# An antibody Fv at the surface of BtrV

The starting design is an antibody Fv that sits on a mostly helical face of BtrV, a putative anti-sigma factor antagonist from Bordetella bronchiseptica. CDR-H3 covers a hydrophobic patch, flanked by CDR-H2 and the light-chain loops. All structures and outcomes here are computational predictions, not measurements.

Target sequence: MKLTMDKIDGMLIACLQGVVNSANAEQLEAELAAQVDKGERRVVLDLGRLDYISSAGLRVVLLVAKQLRQVQGELVLCELKPHVREVFEISGFLSIFPVANSREAAAAAFKTALPR

Starting design: VH: EVQLVESGGGLVQPGGSLRLSCAASGFTFRKYLMNWVRQAPGKGLEWVGEIENKVHFYTTHYAESVKGRFTISRDDSKNSLYLQMNSLKTEDTAVYYCARFGWFDLLLAFLGITDMPWGQGTTVTVSS VL: DIVMTQTPLSLSVTPGQPASISCKSSQSLLLYRLVNPLNWVLQKPGQSPQRLIYEGSNRASGVPDRFSGSGSGTDFTLKISRVEAEDVGVYYCMQDNDLTTFGQGTKLEIK

A model of the two together, with the target as the first chain:
């Protein structure tokens, strides 16, 4: 698993690559949580290079979203390819997180409040 | 209304086999990791095992006390969860419950859903 | 396996009096400095278990406000501010962070 960060137009773009499983989920959480601790409030998780995400990884996404909600921030997902989209759809994530087609489209999604 | 109904319990001799069923309704069964939990007479609750949904490859995990003897399966088209019990022992005597809980409870809490559905249980007696 | 240890294993309480149940885990349950996957469930006589508390301190839907959960990490407490006759049963703490395990149970009876 590889995580790279860019900051664009006041958004943190976190690009997640490879496989997220129980062996690396804690590392993923620690890296994303550190960015929220530093003051990032508008986080985009780019999933375009993600091959697979386990239930442990999905739990991390929920925990980071919960952390952001506590500080009035938001998490947006983007670049969901068909196989990863199916995991998020079946697991119910697409009903509670804003989804954008691309990083460029993600800015518009932040104006929508997360369900409380 | 969420409902879980177990069936298939009965009396069986040591070394025998039995298959339990759990019929689910009132929720989208195929989304959720499901559990079997048992309770021996006069004893506490003991987790038996779990099975994940399809996108997590129906991965199963078992308590050490049943590993190698019990197999959990599911049929999402029938909204049904199963427990195949082989090489039964007298210590397997218990009421067996199916229940919906797991990692997805964090997601359900985002949606304001906080109940933990359990069935009414089915009784298995292993006795010679 | 994470071992969940409850104390006491039995309580006899006069109606209207408070009750307190402790649950200790063999490992910290605190996920990512944020969430404890710790539940309290009640099994009333002849019934299936029902959730009272989730995430260590949050009441499940429909649970009276006389029930409260507290604690984090390894030490958790369930409190009932005023015990009523309908509260009789066995209380379990339960974690589902690393395979599911239950405490031994605490039987609450009315004195």
């Amino acid at each position: 698993m590889k995580l790279t960060m860019d900051k664009i137009d006041g958004m943190l773009i976190a690009c997640l690559q490879g496989v997220v499983n129980s062996a690396n989920a804690e590392q993923l959480e620690a890296e994303l949580a550190a960015q929220v601790d530093k003051g990032e409030r508008r986080v985009v998780l780019d999933l375009g290079r993600l091959d697979y995400i386990s239930s442990a990884g999905l739990r991390v996404v929920l925990l980071v979203a919960k952390q952001l909600r506590q500080v009035q921030g938001e998490l947006v997902l983007c670049e969901l390819k068909p196989h990863v989209r199916e995991v998020f759809e079946i697991s119910g994530f697409l009903s509670i997180f804003p989804v954008a087609n691309s990083r460029e489209a993600a800015a518009a999604a932040f104006k929508t409040a997360l369900p409380r | 209304e969420v409902q879980l109904v177990e069936s298939g319990g009965g009396l069986v001799q040591p070394g025998g086999s039995l298959r339990l069923s759990c019929a689910a309704s009132g929720f989208t069964f195929r989304k959720y990791l499901m559990n079997w939990v048992r309770q021996a007479p006069g004893k506490g609750l003991e987790w038996v095992g779990e099975i994940e949904n399809k996108v997590h490859f129906y991965t199963t995990h078992y308590a050490e006390s049943v590993k190698g003897r019990f197999t959990i399966s599911r049929d999402d088209s029938k909204n049904s969860l199963y427990l195949q019990m082989n090489s039964l022992k007298t210590e397997d005597t218990a009421v067996y419950y199916c229940a919906r809980f797991g990692w997805f409870d964090l997601l359900l809490a985002f949606l304001g859903i906080t109940d933990m559905p359990w069935g009414q249980g089915t009784t298995v007696t292993v006795s010679s | 396996d994470i071992v969940m240890t409850q104390t006491p294993l039995s309580l006899s309480v006069t109606p209207g009096q408070p009750a307190s149940i402790s649950c200790k885990s063999s490992q910290s349950l605190l996920l990512y400095r944020l969430v404890n996957p710790l539940n309290w469930v009640l099994q009333k006589p002849g019934q299936s278990p029902q959730r009272l508390i989730y995430e260590g301190s949050n009441r499940a839907s429909g649970v009276p406000d006389r029930f409260s959960g507290s604690g984090s990490g390894t030490d958790f407490t369930l409190k009932i501010s005023r015990v009523e006759a309908e509260d009789v049963g066995v209380y379990y703490c339960m974690q589902d962070n690393d395979l599911t395990t239950f405490g031994q149970g605490t039987k609450l009876e009315i004195k």

Numbering runs sequentially along each chain. Antibody residues are marked heavy or light, and unmarked residues belong to BtrV. Each trial is compared with the parent, the best design so far.

## CDR-H2 and CDR-L1

Trial 1. Heavy V55 rests against E86, V87 and I90, while light L31 grazes R59 and L63. What does heavy V55->Q + light L31->D do?

Result: The variant ranks far worse, and its placement is too uncertain to read contacts from. Polar groups may be costly at these partly hydrophobic sites, but either mutation could be responsible.

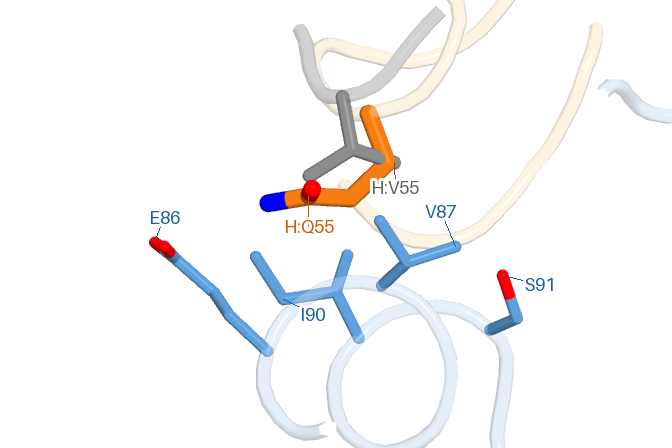
Heavy V55->Q beside E86, V87 and I90, with the old side chain gray, the new one orange and target residues blue. Only one of the repeated predictions is pictured each time, with dashes for its possible hydrogen bonds; a bond that most other predictions lack is treated as absent in the text.

## Around the K66 helix

Trial 2. Heavy F110 lies across L62, A65, K66, R69 and I96, and light Y32 meets E26, E29, V60 and L63. How does heavy F110->Y + light Y32->H fare?

Result: It ranks about the same. The new tyrosine keeps only R69 and I96, while the histidine leaves V60 and L63 and hydrogen-bonds to the E26 backbone. Gains may offset losses.

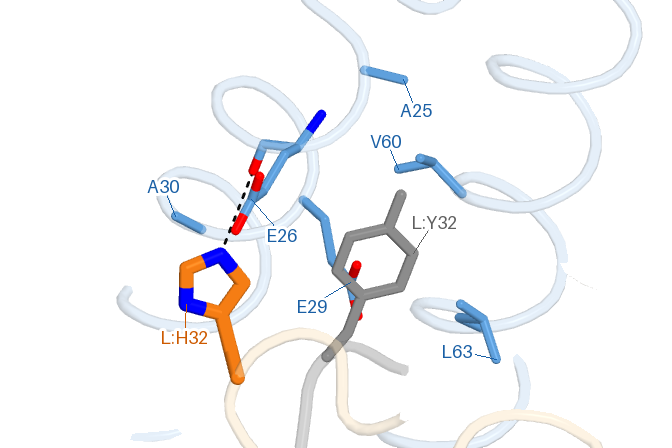
Light Y32->H among E26, E29, V60 and L63.

Trial 3. What if heavy F110->T removes that ring from between L62 and I96?

Result: Predicted binding hardly changes. Threonine only brushes R69 and I96, suggesting that the ring's broad contact is dispensable in this parent.

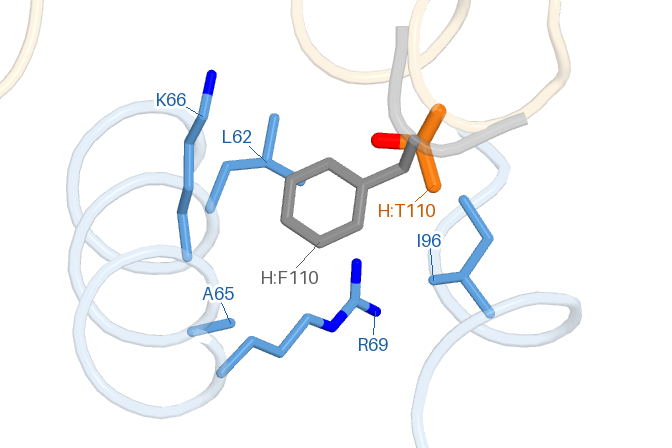
Heavy F110->T near L62, R69 and I96.

Trial 4. Light E55 forms a salt bridge with K66. What follows from light E55->W?

Result: The ranking holds level. Tryptophan finds no lasting contact, so the bridge seems to matter little, unless a new hydrogen bond from the light D96 backbone to R59 compensates.

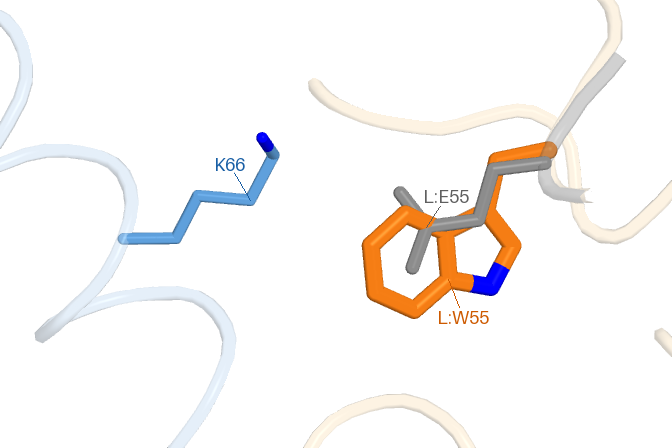
Light E55->W with K66.

## Around S55 and I90

Trial 5. Heavy H56 hydrogen-bonds to Y52 and touches S54 and S55, while light N97 hydrogen-bonds to R59. What about heavy H56->F + light N97->K?

Result: The pair ranks slightly better and becomes the parent. Phenylalanine trades the Y52 bond for contact with L58 and V87, and lysine only skims R59. Added hydrophobic packing may help, but the mutations' effects cannot be separated.

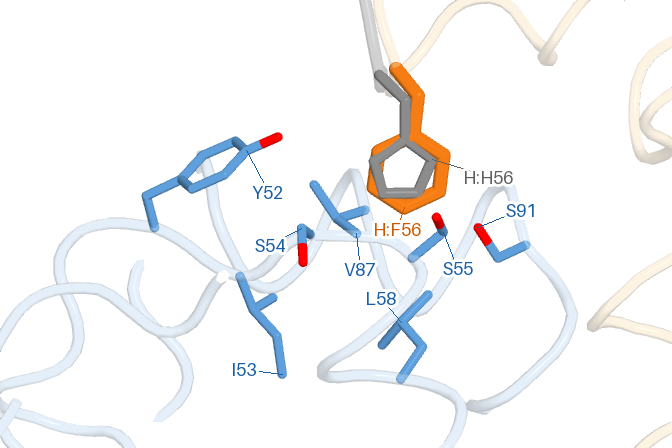
Heavy H56->F among Y52, S55, L58 and V87.

Trial 6. Heavy K31 scarcely reaches I90 and G92. Where does heavy K31->S leave the design?

Result: It is predicted to bind more tightly, and serine is carried forward. Serine hydrogen-bonds to the I90 backbone and heavy N53 gains a bond to S91, although light R33 loses its salt bridge with D37. A short polar side chain probably lets this edge settle closer.

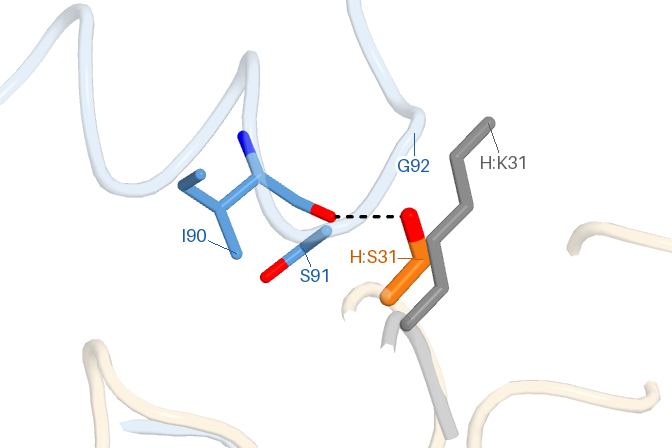
Heavy K31->S beside I90, S91 and G92.

Trial 7. Heavy F56 contacts S54, S55, L58 and V87, and heavy F110 still spans its original patch. How does heavy F56->H + heavy F110->W compare?

Result: There is no clear change. Histidine recovers the Y52 bond but gives up L58 and V87, while tryptophan keeps the patch except for L62.

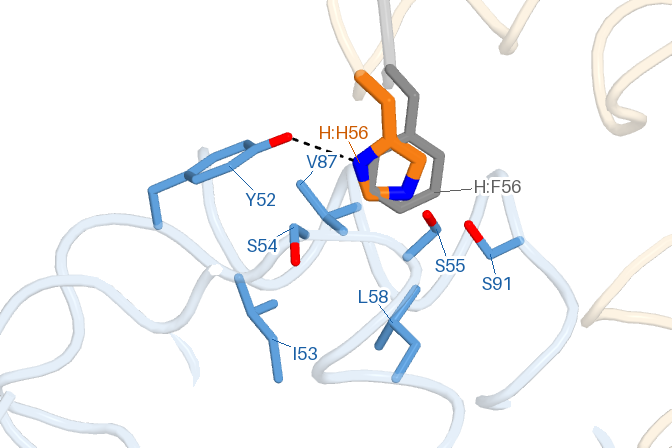
Heavy F56->H among Y52, S55, L58 and V87.

Trial 8. Heavy N53 bonds to S91, and heavy W103 nestles against S55, L58 and F93. What happens with heavy N53->L + heavy W103->F?

Result: Predicted binding is far weaker. Leucine touches I90 and S91 without the hydrogen bond, and phenylalanine meets S55 and R59 but misses L58 and F93. Either loss, or their combination, might explain the drop.

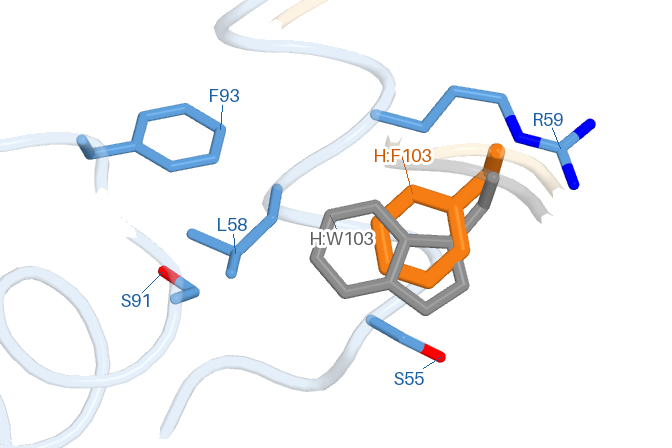
Heavy W103->F near S55, L58, R59 and F93.

## CDR-H3 and its neighbouring loops

Trial 9. Light R33 now forms a salt bridge with E29, and heavy F110 remains between L62 and I96. What does heavy F110->W + light R33->F bring?

Result: This variant ranks worse. Tryptophan again loses L62, and the new phenylalanine lies against A33, L63, V64 and Q67. Since tryptophan is tolerated in trial 7, the lost charge pair is the likelier cause, though neither mutation is tested alone.

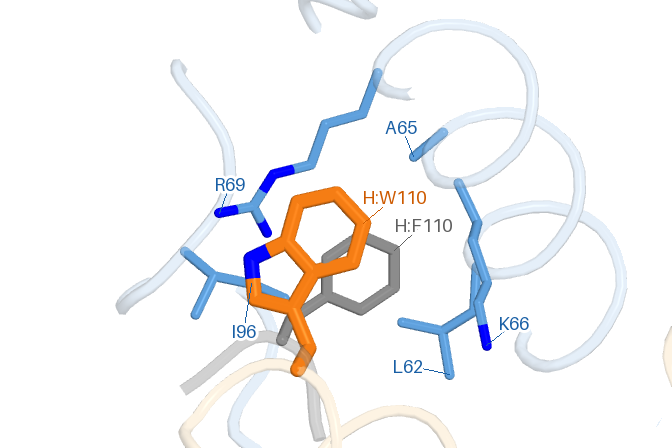
Heavy F110->W beside L62, K66, R69 and I96.

Trial 10. With heavy F110 on the same patch and light E55 paired with K66, what comes of heavy F110->V + light E55->D?

Result: The design is predicted to bind more weakly. Aspartate keeps the bridge, valine just grazes R69 and I96, and heavy N53 loses its S91 bond. Each position tolerates a drastic change alone, so the local contacts offer no simple explanation.

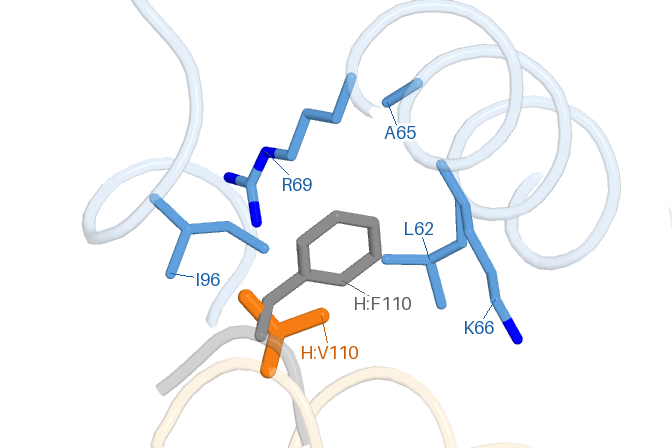
Heavy F110->V beside L62, K66, R69 and I96.

Trial 11. Heavy F56 sits against S54, S55, L58 and V87, and heavy L111 touches I96. How does heavy F56->H + heavy L111->Q rank?

Result: It ranks better and becomes the parent. Histidine hydrogen-bonds to the S55 backbone, glutamine retains I96, and heavy W103 adds R59 and L62. Glutamine may suit a partly exposed edge, but the credit belongs to the pair.

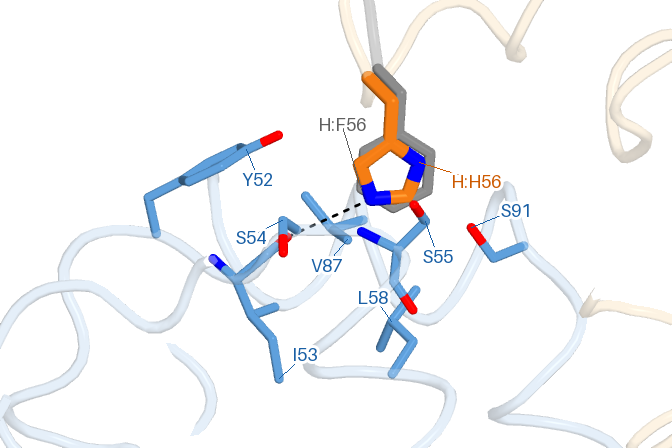
Heavy F56->H near S54, S55, L58 and V87.

Trial 12. Heavy D105 has no consistent target contact, while heavy Q111 leans on I96. What is the effect of heavy D105->V + heavy Q111->L?

Result: Weaker binding is predicted. Valine likewise finds no partner and leucine keeps I96, while the light D96 backbone bond to R59 disappears. Alongside trial 11, this suggests that the loop benefits from some polarity.

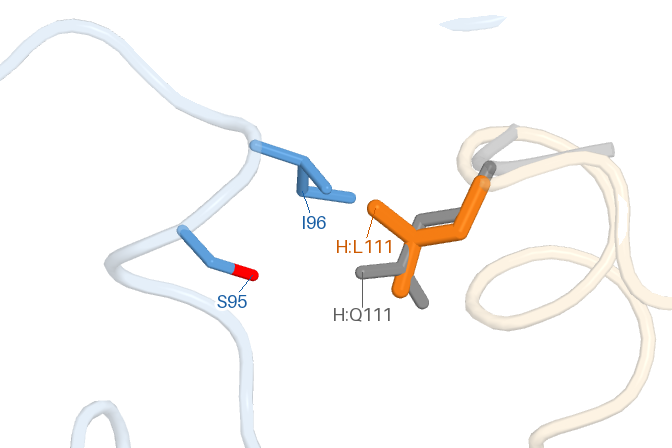
Heavy Q111->L next to S95 and I96.

Trial 13. Heavy W103 now covers S55, L58, R59, L62 and F93. What would you expect from heavy W103->I?

Result: It ranks roughly level with the parent. Isoleucine keeps only S55 and R59, but heavy F104 picks up S55 and L58, perhaps filling in for the missing ring.

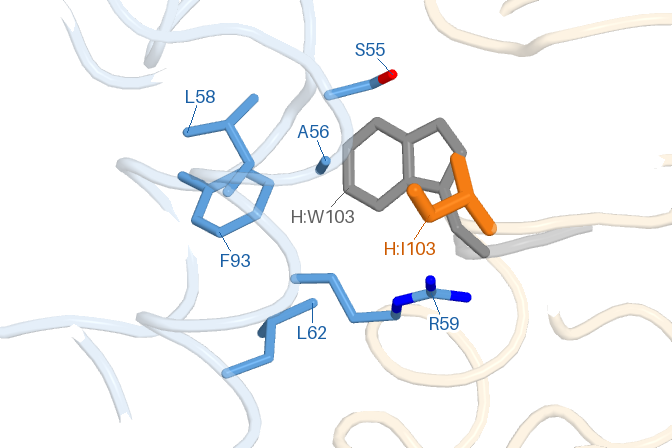
Heavy W103->I among S55, L58, R59, L62 and F93.

## The I90 and S91 edge

Trial 14. Heavy R30 makes glancing contact with I90. What does heavy R30->V do?

Result: The ranking barely moves. Valine is just as peripheral, and a new salt bridge between heavy K54 and E86 brings no evident advantage.

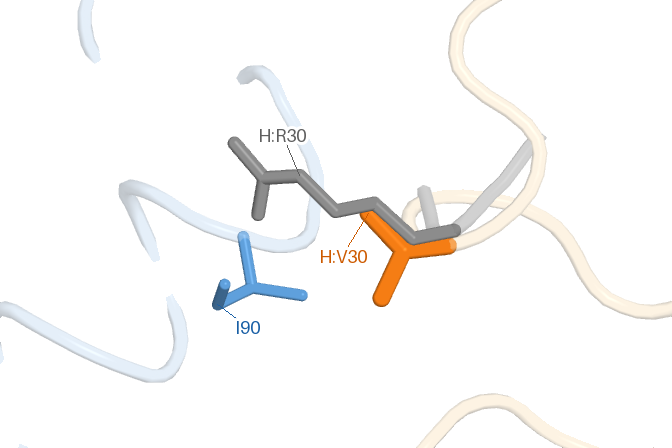
Heavy R30->V near I90.

Trial 15. Heavy N53 still hydrogen-bonds to S91. How does heavy N53->L fare alone?

Result: Predicted binding is essentially unchanged. Leucine rests on S91, and heavy Q111 gains a bond to S95. The drop in trial 8 may therefore reflect heavy W103->F, the combination or the different parent.

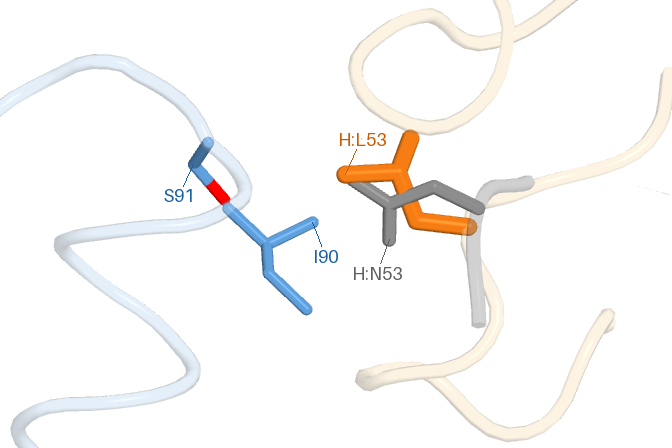
Heavy N53->L beside I90 and S91.

## The whole interface

The best design comes from trial 11 and ranks far better than the start. It carries heavy K31->S + heavy L111->Q + light N97->K, with heavy H56 restored.

Final design: VH: EVQLVESGGGLVQPGGSLRLSCAASGFTFRSYLMNWVRQAPGKGLEWVGEIENKVHFYTTHYAESVKGRFTISRDDSKNSLYLQMNSLKTEDTAVYYCARFGWFDLLLAFQGITDMPWGQGTTVTVSS VL: DIVMTQTPLSLSVTPGQPASISCKSSQSLLLYRLVNPLNWVLQKPGQSPQRLIYEGSNRASGVPDRFSGSGSGTDFTLKISRVEAEDVGVYYCMQDKDLTTFGQGTKLEIK

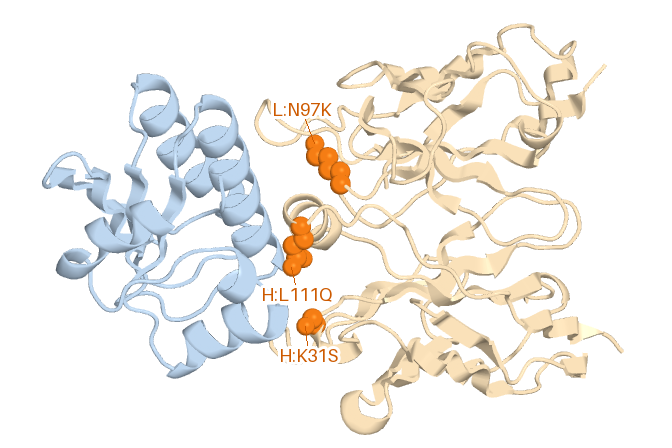
The final complex, with BtrV pale blue, the antibody pale orange and side chains that differ from the start as orange spheres.

What does BtrV want from a binder? The predictions favor a hydrophobic center, with heavy W103, heavy L106 and heavy L107 covering L58, L62, L63, F93 and I96, and heavy V55 against V87 and I90. Around it they favor polar partners. The clearest case is a small hydrogen-bonding residue at heavy 31. Support for glutamine at heavy 111, aspartate at heavy 105, arginine at light 33 and lysine at light 97 comes only from paired mutations.

Broad contact does not make a residue essential, since threonine at heavy 110 and isoleucine at heavy 103 are each tolerated. The combinations most strongly predicted to weaken binding, and so the ones to avoid, are polar replacements at heavy 55 and light 31 together, and leucine at heavy 53 with phenylalanine at heavy 103.